# Substitutions in a minibinder directed at a Nocardia FHA domain-containing protein

The target was an FHA domain-containing protein from Nocardia.

Target sequence: MKVRFIGGESGGDGSPRLYASDRDTLVVQGWKTSSADQIEIPHRLLAFAEPGTCLHGLRDTGHGTFLLDGDPLTDPEALEIMQIPDHEAAVEISIGVEVRPDAVATGG

Starting binder sequence: SLMTRFEIYGKNLVETALYVLEEYKKVRIAEEKAEGKIVSFTIKLTIKPKPVILRIFEDIVDAKDQ

Computed backbone of the complex, before any changes:
Amino acid sequence: MKVRFIGGESGGDGSPRLYASDRDTLVVQGWKTSSADQIEIPHRLLAFAEPGTCLHGLRDTGHGTFLLDGDPLTDPEALEIMQIPDHEAAVEISIGVEVRPDAVATGG
Amino acid sequence: SLMTRFEIYGKNLVETALYVLEEYKKVRIAEEKAEGKIVSFTIKLTIKPKPVILRIFEDIVDAKDQ
């Protein structure tokens, strides 16, 4: 899976980041939590998201971060590009597209 | 089950939405704390060229049920 850097602080020491994949998913790098399918990200990371992005289930921690659930990133090609620090992890989520009933309603 | 919706227009749409979220949270936290309750927030953020749509979902519990 190929990934393209969208934005974030590039500090090299655990700066959360956004990537776009080559399969219409968002790959989000953030701080580890107690769950492999959940990361913590600063609120301001969302300012880098591209138009057409819809993010849901962003649980506010009350200290300037969100908890975000997604599929744990395990793809070796993506991990080689991202070089994720040990205290960080990444999840893959669908880039949200608002469903238009006239566009897809009959497919079920 | 409570949901509040904002539409954000102008420059720096996501930054403005995050500012709106913080101001909304301050008011709601103070209101629920005065009633002995704790509120937590989950959001949905839809980033269109215009507008950004912020939806704020609240979960409200009694502070004594922690």

All structures and effects of substitutions were computed rather than measured.

## K44F+I47V

Lys44 and Ile47, in the starting binder's second strand, had no stable contact with the target. The K44F+I47V variant was predicted to lose much of its affinity. It could not be placed reliably on the target, and the effects of the added ring and the shortened side chain could not be separated. The starting binder remained the incumbent, the best design so far.

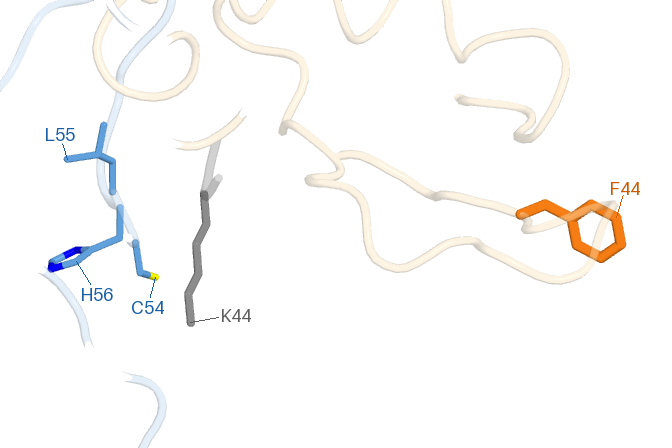
K44F beside target Cys54, Leu55 and His56, with the old side chain gray, the new one orange and target residues blue. Here and below, any dashes link polar atoms that lie close in one sampled model; a bond that most other predictions lack is treated as absent in the text.

## F41M+I47L

Binder Phe41, in the same strand, also lacked a stable target contact, like Ile47. Next to the incumbent, F41M+I47L was predicted to bind far worse and was discarded. No reliable pose emerged. Both substitutions preserved hydrophobicity, so side-chain shape may have mattered at one or both sites.

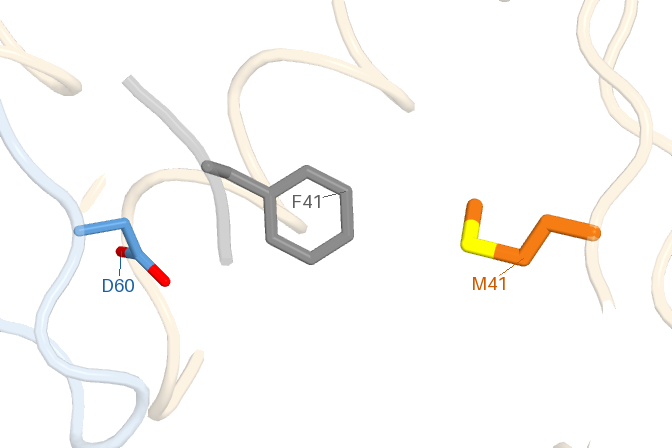
F41M beside target Asp60.

## F41L

This design replaced only the binder's Phe41, which had no lasting hold on the target. Modelled binding dropped, and phenylalanine was retained. Leu41 found no partner either, but the pose shifted and binder Leu13 met target Asp60. The ring may have helped position the binder indirectly.

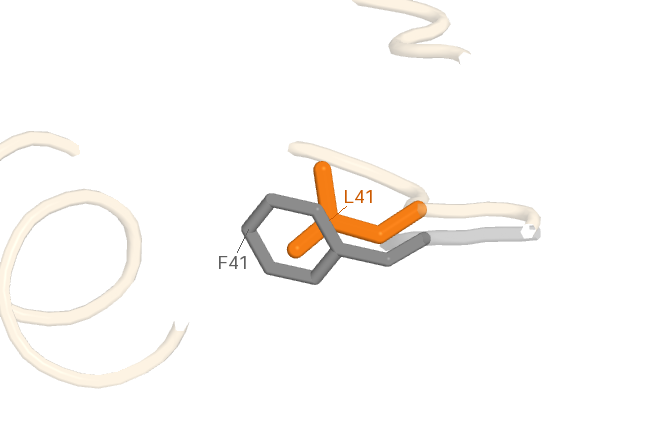
F41L, with no target residue near enough to draw.

## L21F

Leu21, in the binder's first helix, made no persistent target contact. The complex bearing L21F was predicted to be tighter, and this design became the incumbent. In a shifted pose, Phe21 packed against target Asp60 and Phe66, while binder Lys44 formed a salt bridge with target Glu98. The larger, flat side chain probably reached a surface that leucine could not, helping to seat the helix.

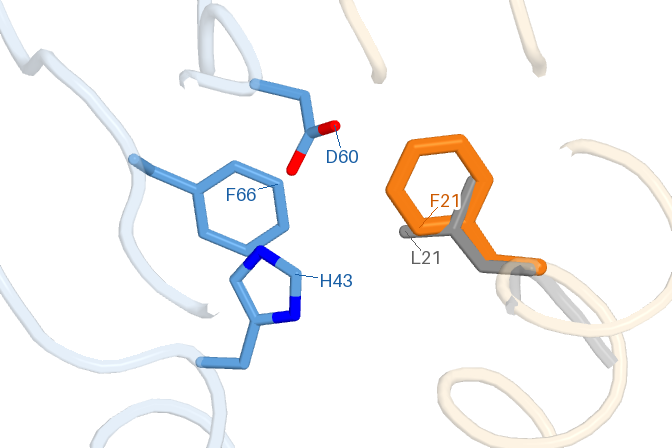
L21F with target His43, Asp60 and Phe66.

## L18V+T42Y

The binder's helical Leu18 lay against target His43 and Phe66, and its strand residue Thr42 against target Gly57 and Arg59. In predicted binding, L18V+T42Y greatly underperformed the incumbent and was rejected. The pose moved, with Val18 retaining only His43 and Tyr42 only Arg59. Valine may have been too short to reach Phe66, or tyrosine too bulky to lie beside Gly57.

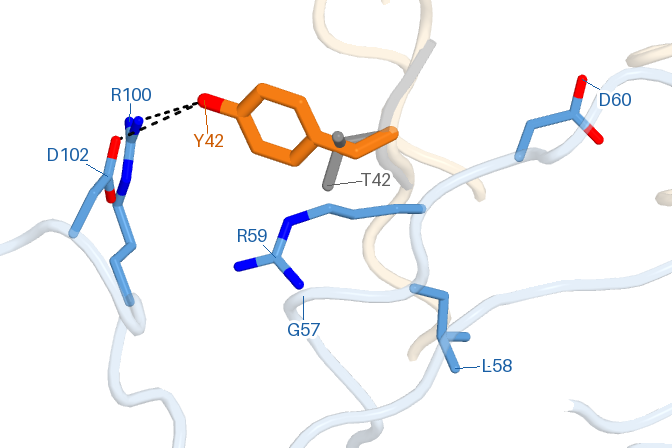
T42Y with target Gly57, Leu58, Arg59 and Asp60 among the residues drawn.

## E23Q

Glu23, in the binder's first helix, did not consistently touch the target. The E23Q variant was predicted to keep its affinity, leaving the incumbent in place. Gln23 was likewise unengaged, suggesting that the charge here mattered little.

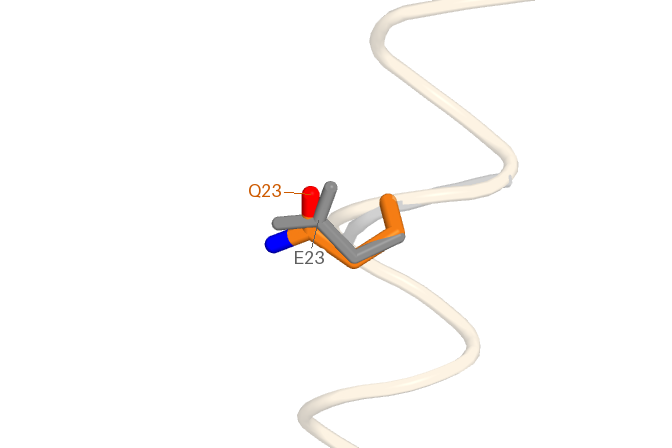
E23Q, with no target residue in drawing range.

## K25E

Lys25, on the same binder helix, packed against target Asp60 and formed a salt bridge with it. Compared with the incumbent, K25E was expected to bind far worse and was not kept. The variant had no dependable pose. Reversing the charge probably turned attraction to Asp60 into repulsion.

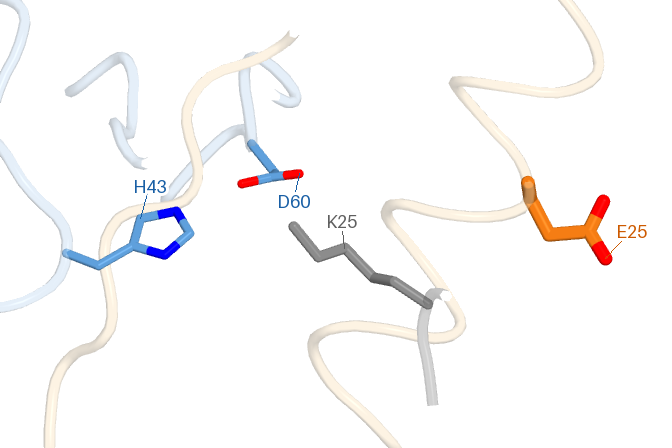
K25E with target His43 and Asp60.

## L45E

Leu45, in the binder's second strand, packed against target Leu46 and shared a backbone hydrogen bond with target Leu55. With L45E, modelled binding fell sharply, so leucine stayed. The binder adopted a different pose, in which Glu45 touched target Pro51. Burying a carboxylate among leucines is costly, which could explain why the original strand pairing was abandoned.

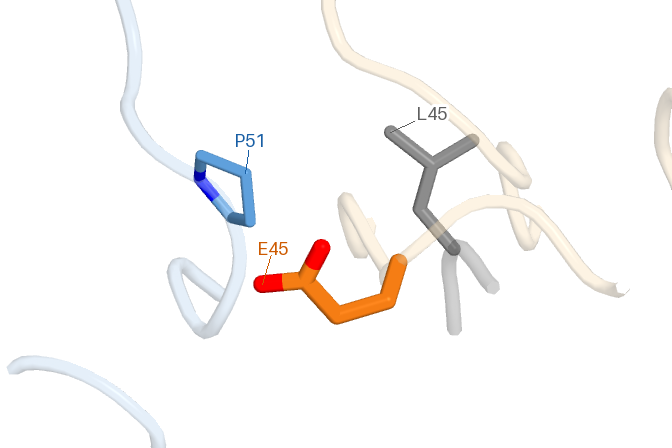
L45E with target Pro51.

## E15D

Glu15, in the binder's first helix, rested on target Ala47. The predicted E15D complex was about as tight as the incumbent's, and the substitution was not adopted. The shorter Asp15 only grazed Ala47. Binder Thr42 gained contact with target Leu58, while the salt bridge from binder Lys44 to target Glu98 disappeared. Neither that bridge nor close packing on Ala47 appeared essential.

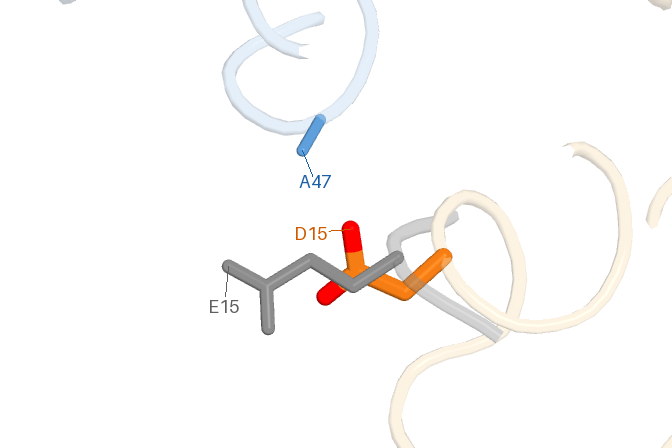
E15D with target Ala47.

## L2N+R55Q

Neither Leu2, in a loop at the binder's N-terminus, nor Arg55, in its third strand, had a regular target partner. In predicted binding, L2N+R55Q outperformed the incumbent and replaced it. Asn2 and Gln55 also made no stable contact, and binder Lys44 lost its salt bridge to target Glu98. The contacts did not explain the gain, which could not be assigned to either substitution.

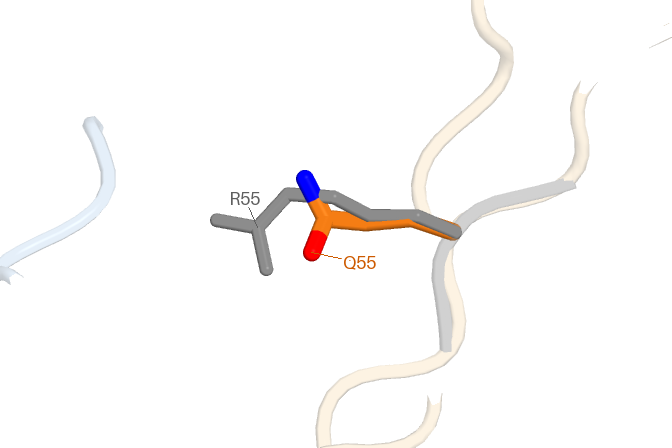
R55Q, with no target residue close enough to show.

## I8T+I53Y

Ile8 and Ile53, in the binder's first and third strands, had no sustained contact with the target. The I8T+I53Y variant was predicted to lose affinity and was set aside. Tyr53 reached target Pro101, while Thr8 remained unengaged. The added contact did not account for the loss; replacing the isoleucines may have disturbed the binder's own sheet.

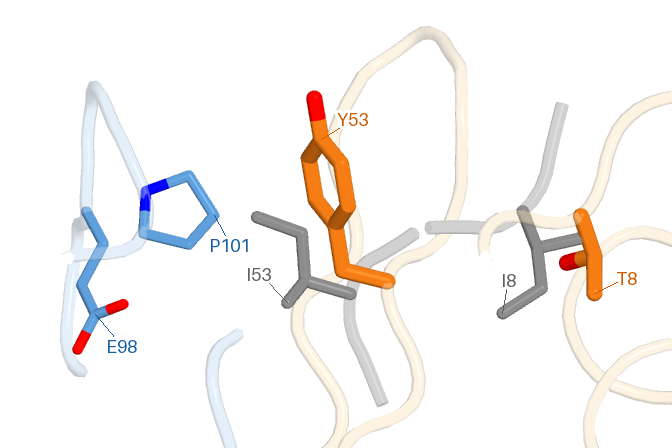
I53Y and I8T with target Glu98 and Pro101.

## E7I+F21Y

Glu7, in the binder's first strand, brushed target Thr106, and binder Phe21 packed against target His43, Asp60 and Phe66. E7I+F21Y was predicted to bind about as well as the incumbent, which was retained. Ile7 made no stable contact. Tyr21 hydrogen-bonded to Asp60 and still packed against it and Phe66. However, binder Leu18 lost His43 and Phe66, and binder Lys25 no longer packed on Asp60. These losses may have offset the new hydrogen bond.

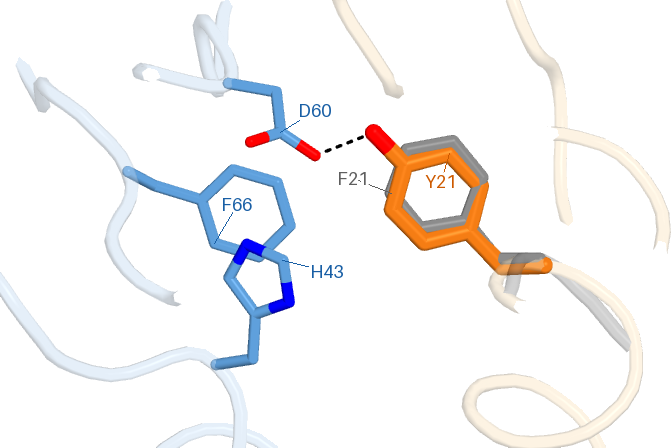
F21Y with target His43, Asp60 and Phe66.

## L45Y

Binder Leu45 still lay against target Leu46, with its backbone bonded to target Leu55. On substitution to tyrosine, modelled binding rose, and L45Y became the incumbent. Tyr45 preserved both interactions. Elsewhere, binder Arg5 formed a salt bridge with target Glu98, binder Lys44 hydrogen-bonded to the backbone of target Val97, and binder Thr46 met target Cys54. On the helix, binder Leu18 and Phe21 lost target Phe66, and Phe21 also lost His43. The larger ring seemed to exchange helix packing for contacts along the sheet.

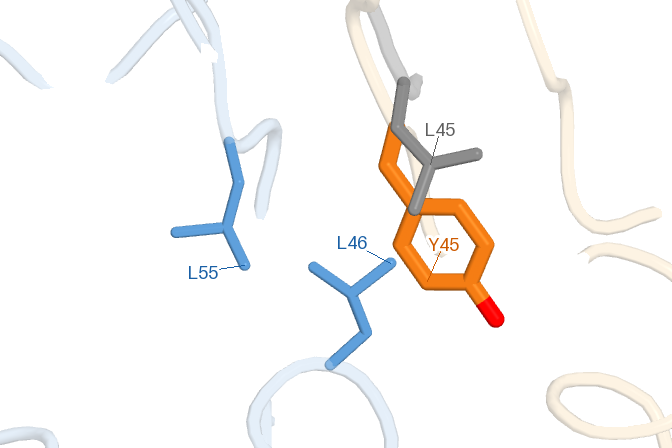
L45Y with target Leu46 and Leu55.

## F21Y

In the Tyr45 background, binder Phe21 packed only against target Asp60. The complex bearing F21Y alone was predicted to be far looser, so phenylalanine was kept. Tyr21 again hydrogen-bonded to Asp60 and packed against it and Phe66, while binder Lys25 again lost its packing on Asp60. The hydroxyl may have competed with the lysine. Because the earlier neutral design also differed at positions 7 and 45, either could have altered the cost of this substitution.

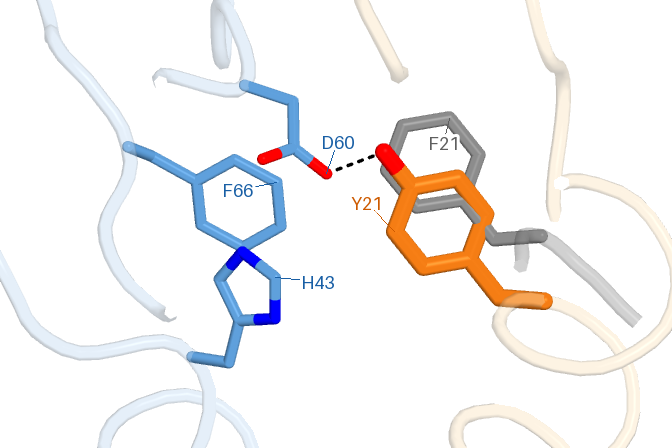
F21Y beside target His43, Asp60 and Phe66.

## Y45Q

Binder Tyr45 packed against target Leu46 and paired through its backbone with target Leu55. Predicted binding of Y45Q fell far short of the incumbent's, and the design was rejected. The binder lay in a different pose, with Gln45 making no stable contact. Since neutral glutamine fared poorly, as glutamate had, the site probably needed a substantial nonpolar surface and not merely the absence of charge.

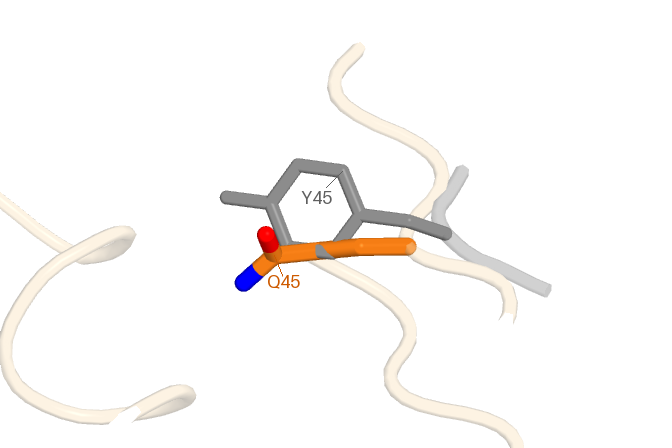
Y45Q, with no target residue near enough to draw.

## Y45L+P51K

This design restored leucine in place of binder Tyr45, the partner of target Leu46 and Leu55, and replaced Pro51, which had no stable target contact in the binder's third strand. The Y45L+P51K variant was predicted to gain affinity and became the incumbent.

Leu45 kept the packing and backbone bond. Binder Glu15 regained target Ala47, and binder Leu18 and Phe21 regained target Phe66. Binder Arg5 lost target Glu98 and Pro101, and binder Lys44 lost Val97. This sequence differed from the earlier L2N+R55Q incumbent only by P51K, which therefore accounted for the advance over that design. Lys51 had no stable target contact, so the benefit was presumably indirect, perhaps because proline lacks the backbone amide hydrogen used in strand pairing.

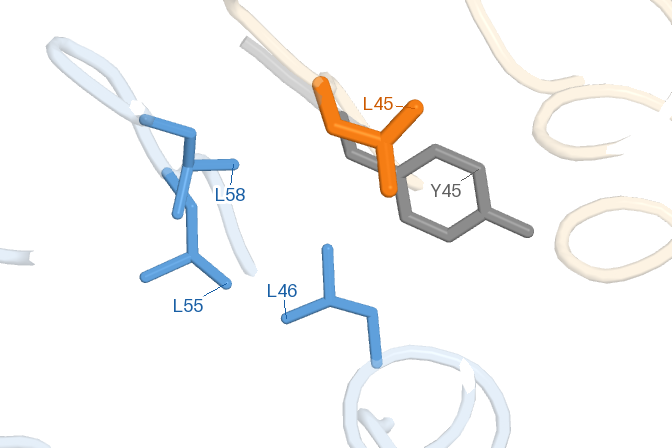
Y45L with target Leu46, Leu55 and Leu58.

## L45I

The restored binder Leu45 contacted target Leu46 and the backbone of target Leu55. Next to the incumbent, L45I was predicted to bind equally well and was not carried forward. Ile45 reproduced both interactions, consistent with a site that needed hydrophobic bulk but tolerated different shapes.

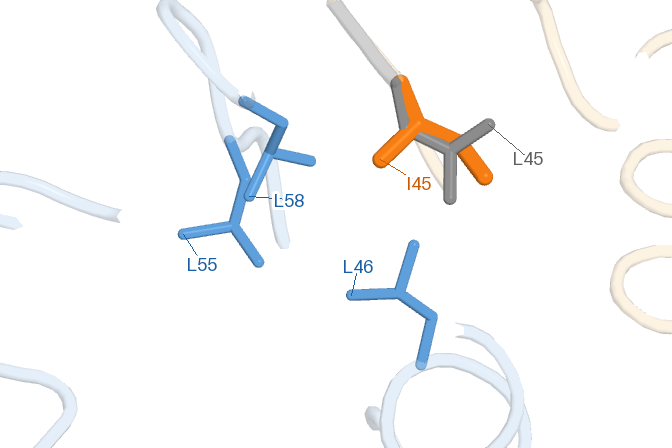
L45I with target Leu46, Leu55 and Leu58.

## F41L+I47E

Binder Phe41 now shared a backbone hydrogen bond with target Asp60. Further along the strand, binder Ile47 packed against target Ala49, Pro51 and Thr53 and made backbone bonds to Gly52 and Thr53. With F41L+I47E, modelled binding dropped steeply, and the incumbent stood.

Glu47 retained only Pro51, and the strand appeared to slip by two residues. Leu41 took over binder Ile43's contacts with target Gly57, Leu58 and Phe66, while Ile43 paired with target Leu55. Binder Lys25 lost its packing on Asp60. A charge in Ile47's largely nonpolar site may have driven the slip, although F41L alone had also been unfavorable in the starting binder.

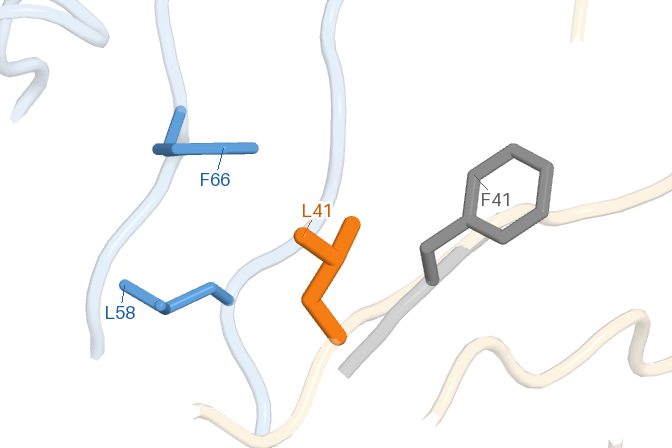
F41L with target Leu58 and Phe66.

## E7N+K44G

Binder Glu7 had no stable target contact in this incumbent, whereas binder Lys44 lay against target Cys54 and His56. Predicted binding of E7N+K44G paralleled that of the incumbent, which was retained. Asn7 remained unengaged, and Gly44 only skimmed target Leu55 and His56. Unless the substitutions compensated for each other, the lysine side chain contributed little.

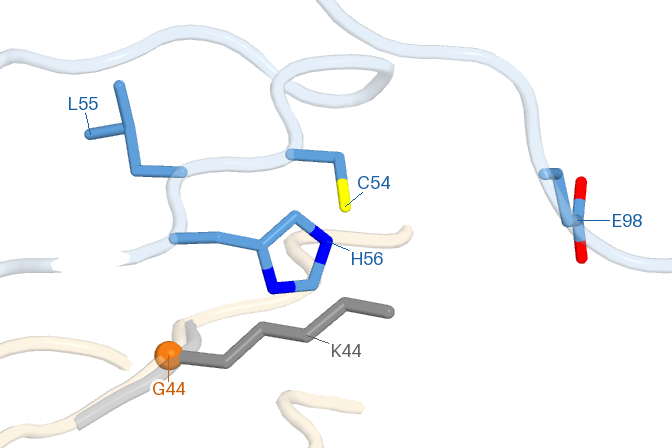
K44G with target Cys54, Leu55, His56 and Glu98.

## The best design and the preferences of the target

The best design carried L2N+L21F+P51K+R55Q. It was predicted to bind far better than the starting binder, with a confidently modelled interface.

Final binder sequence: SNMTRFEIYGKNLVETALYVFEEYKKVRIAEEKAEGKIVSFTIKLTIKPKKVILQIFEDIVDAKDQ

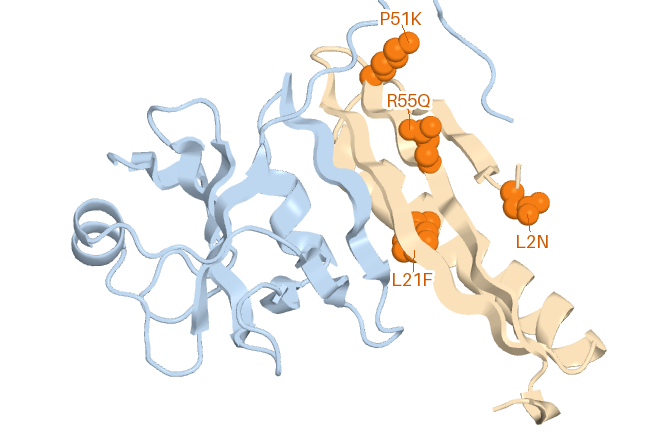
The final complex, with the target pale blue, the binder pale orange and side chains differing from the start as orange spheres.

The predictions favored a binder whose second strand paired with the target backbone between Gly52 and Asp60, through binder positions 41, 43, 45 and 47. Position 45 needed a sizeable hydrophobic group against target Leu46, with leucine, isoleucine and tyrosine all accepted. The best design kept Phe41, Ile43 against target Leu58 and Phe66, and Ile47 against target Ala49, Pro51 and Thr53. Position 43 was never varied, and position 47 only alongside other substitutions.

On the binder's first helix, the predictions favored phenylalanine at 21, against target Asp60 and Phe66, and a positive charge at 25 facing Asp60. Binder Leu18 packed on target His43 and Phe66, while the untested binder Val14 covered target Leu46 and Ala47 and binder Glu22 hydrogen-bonded to His43. Binder positions 7, 15, 23 and 44 tolerated some changes. Away from the interface, Lys51 and the Asn2 and Gln55 pair were favored for reasons the contacts did not reveal.

The predictions argued against glutamate at binder position 25, glutamate or glutamine at 45 and, less firmly, replacing Phe41 or Ile47, or combining a shorter residue 18 with a bulkier residue 42. Tyrosine at 21 brought no predicted gain despite its added hydrogen bond, and in one background it carried a large cost.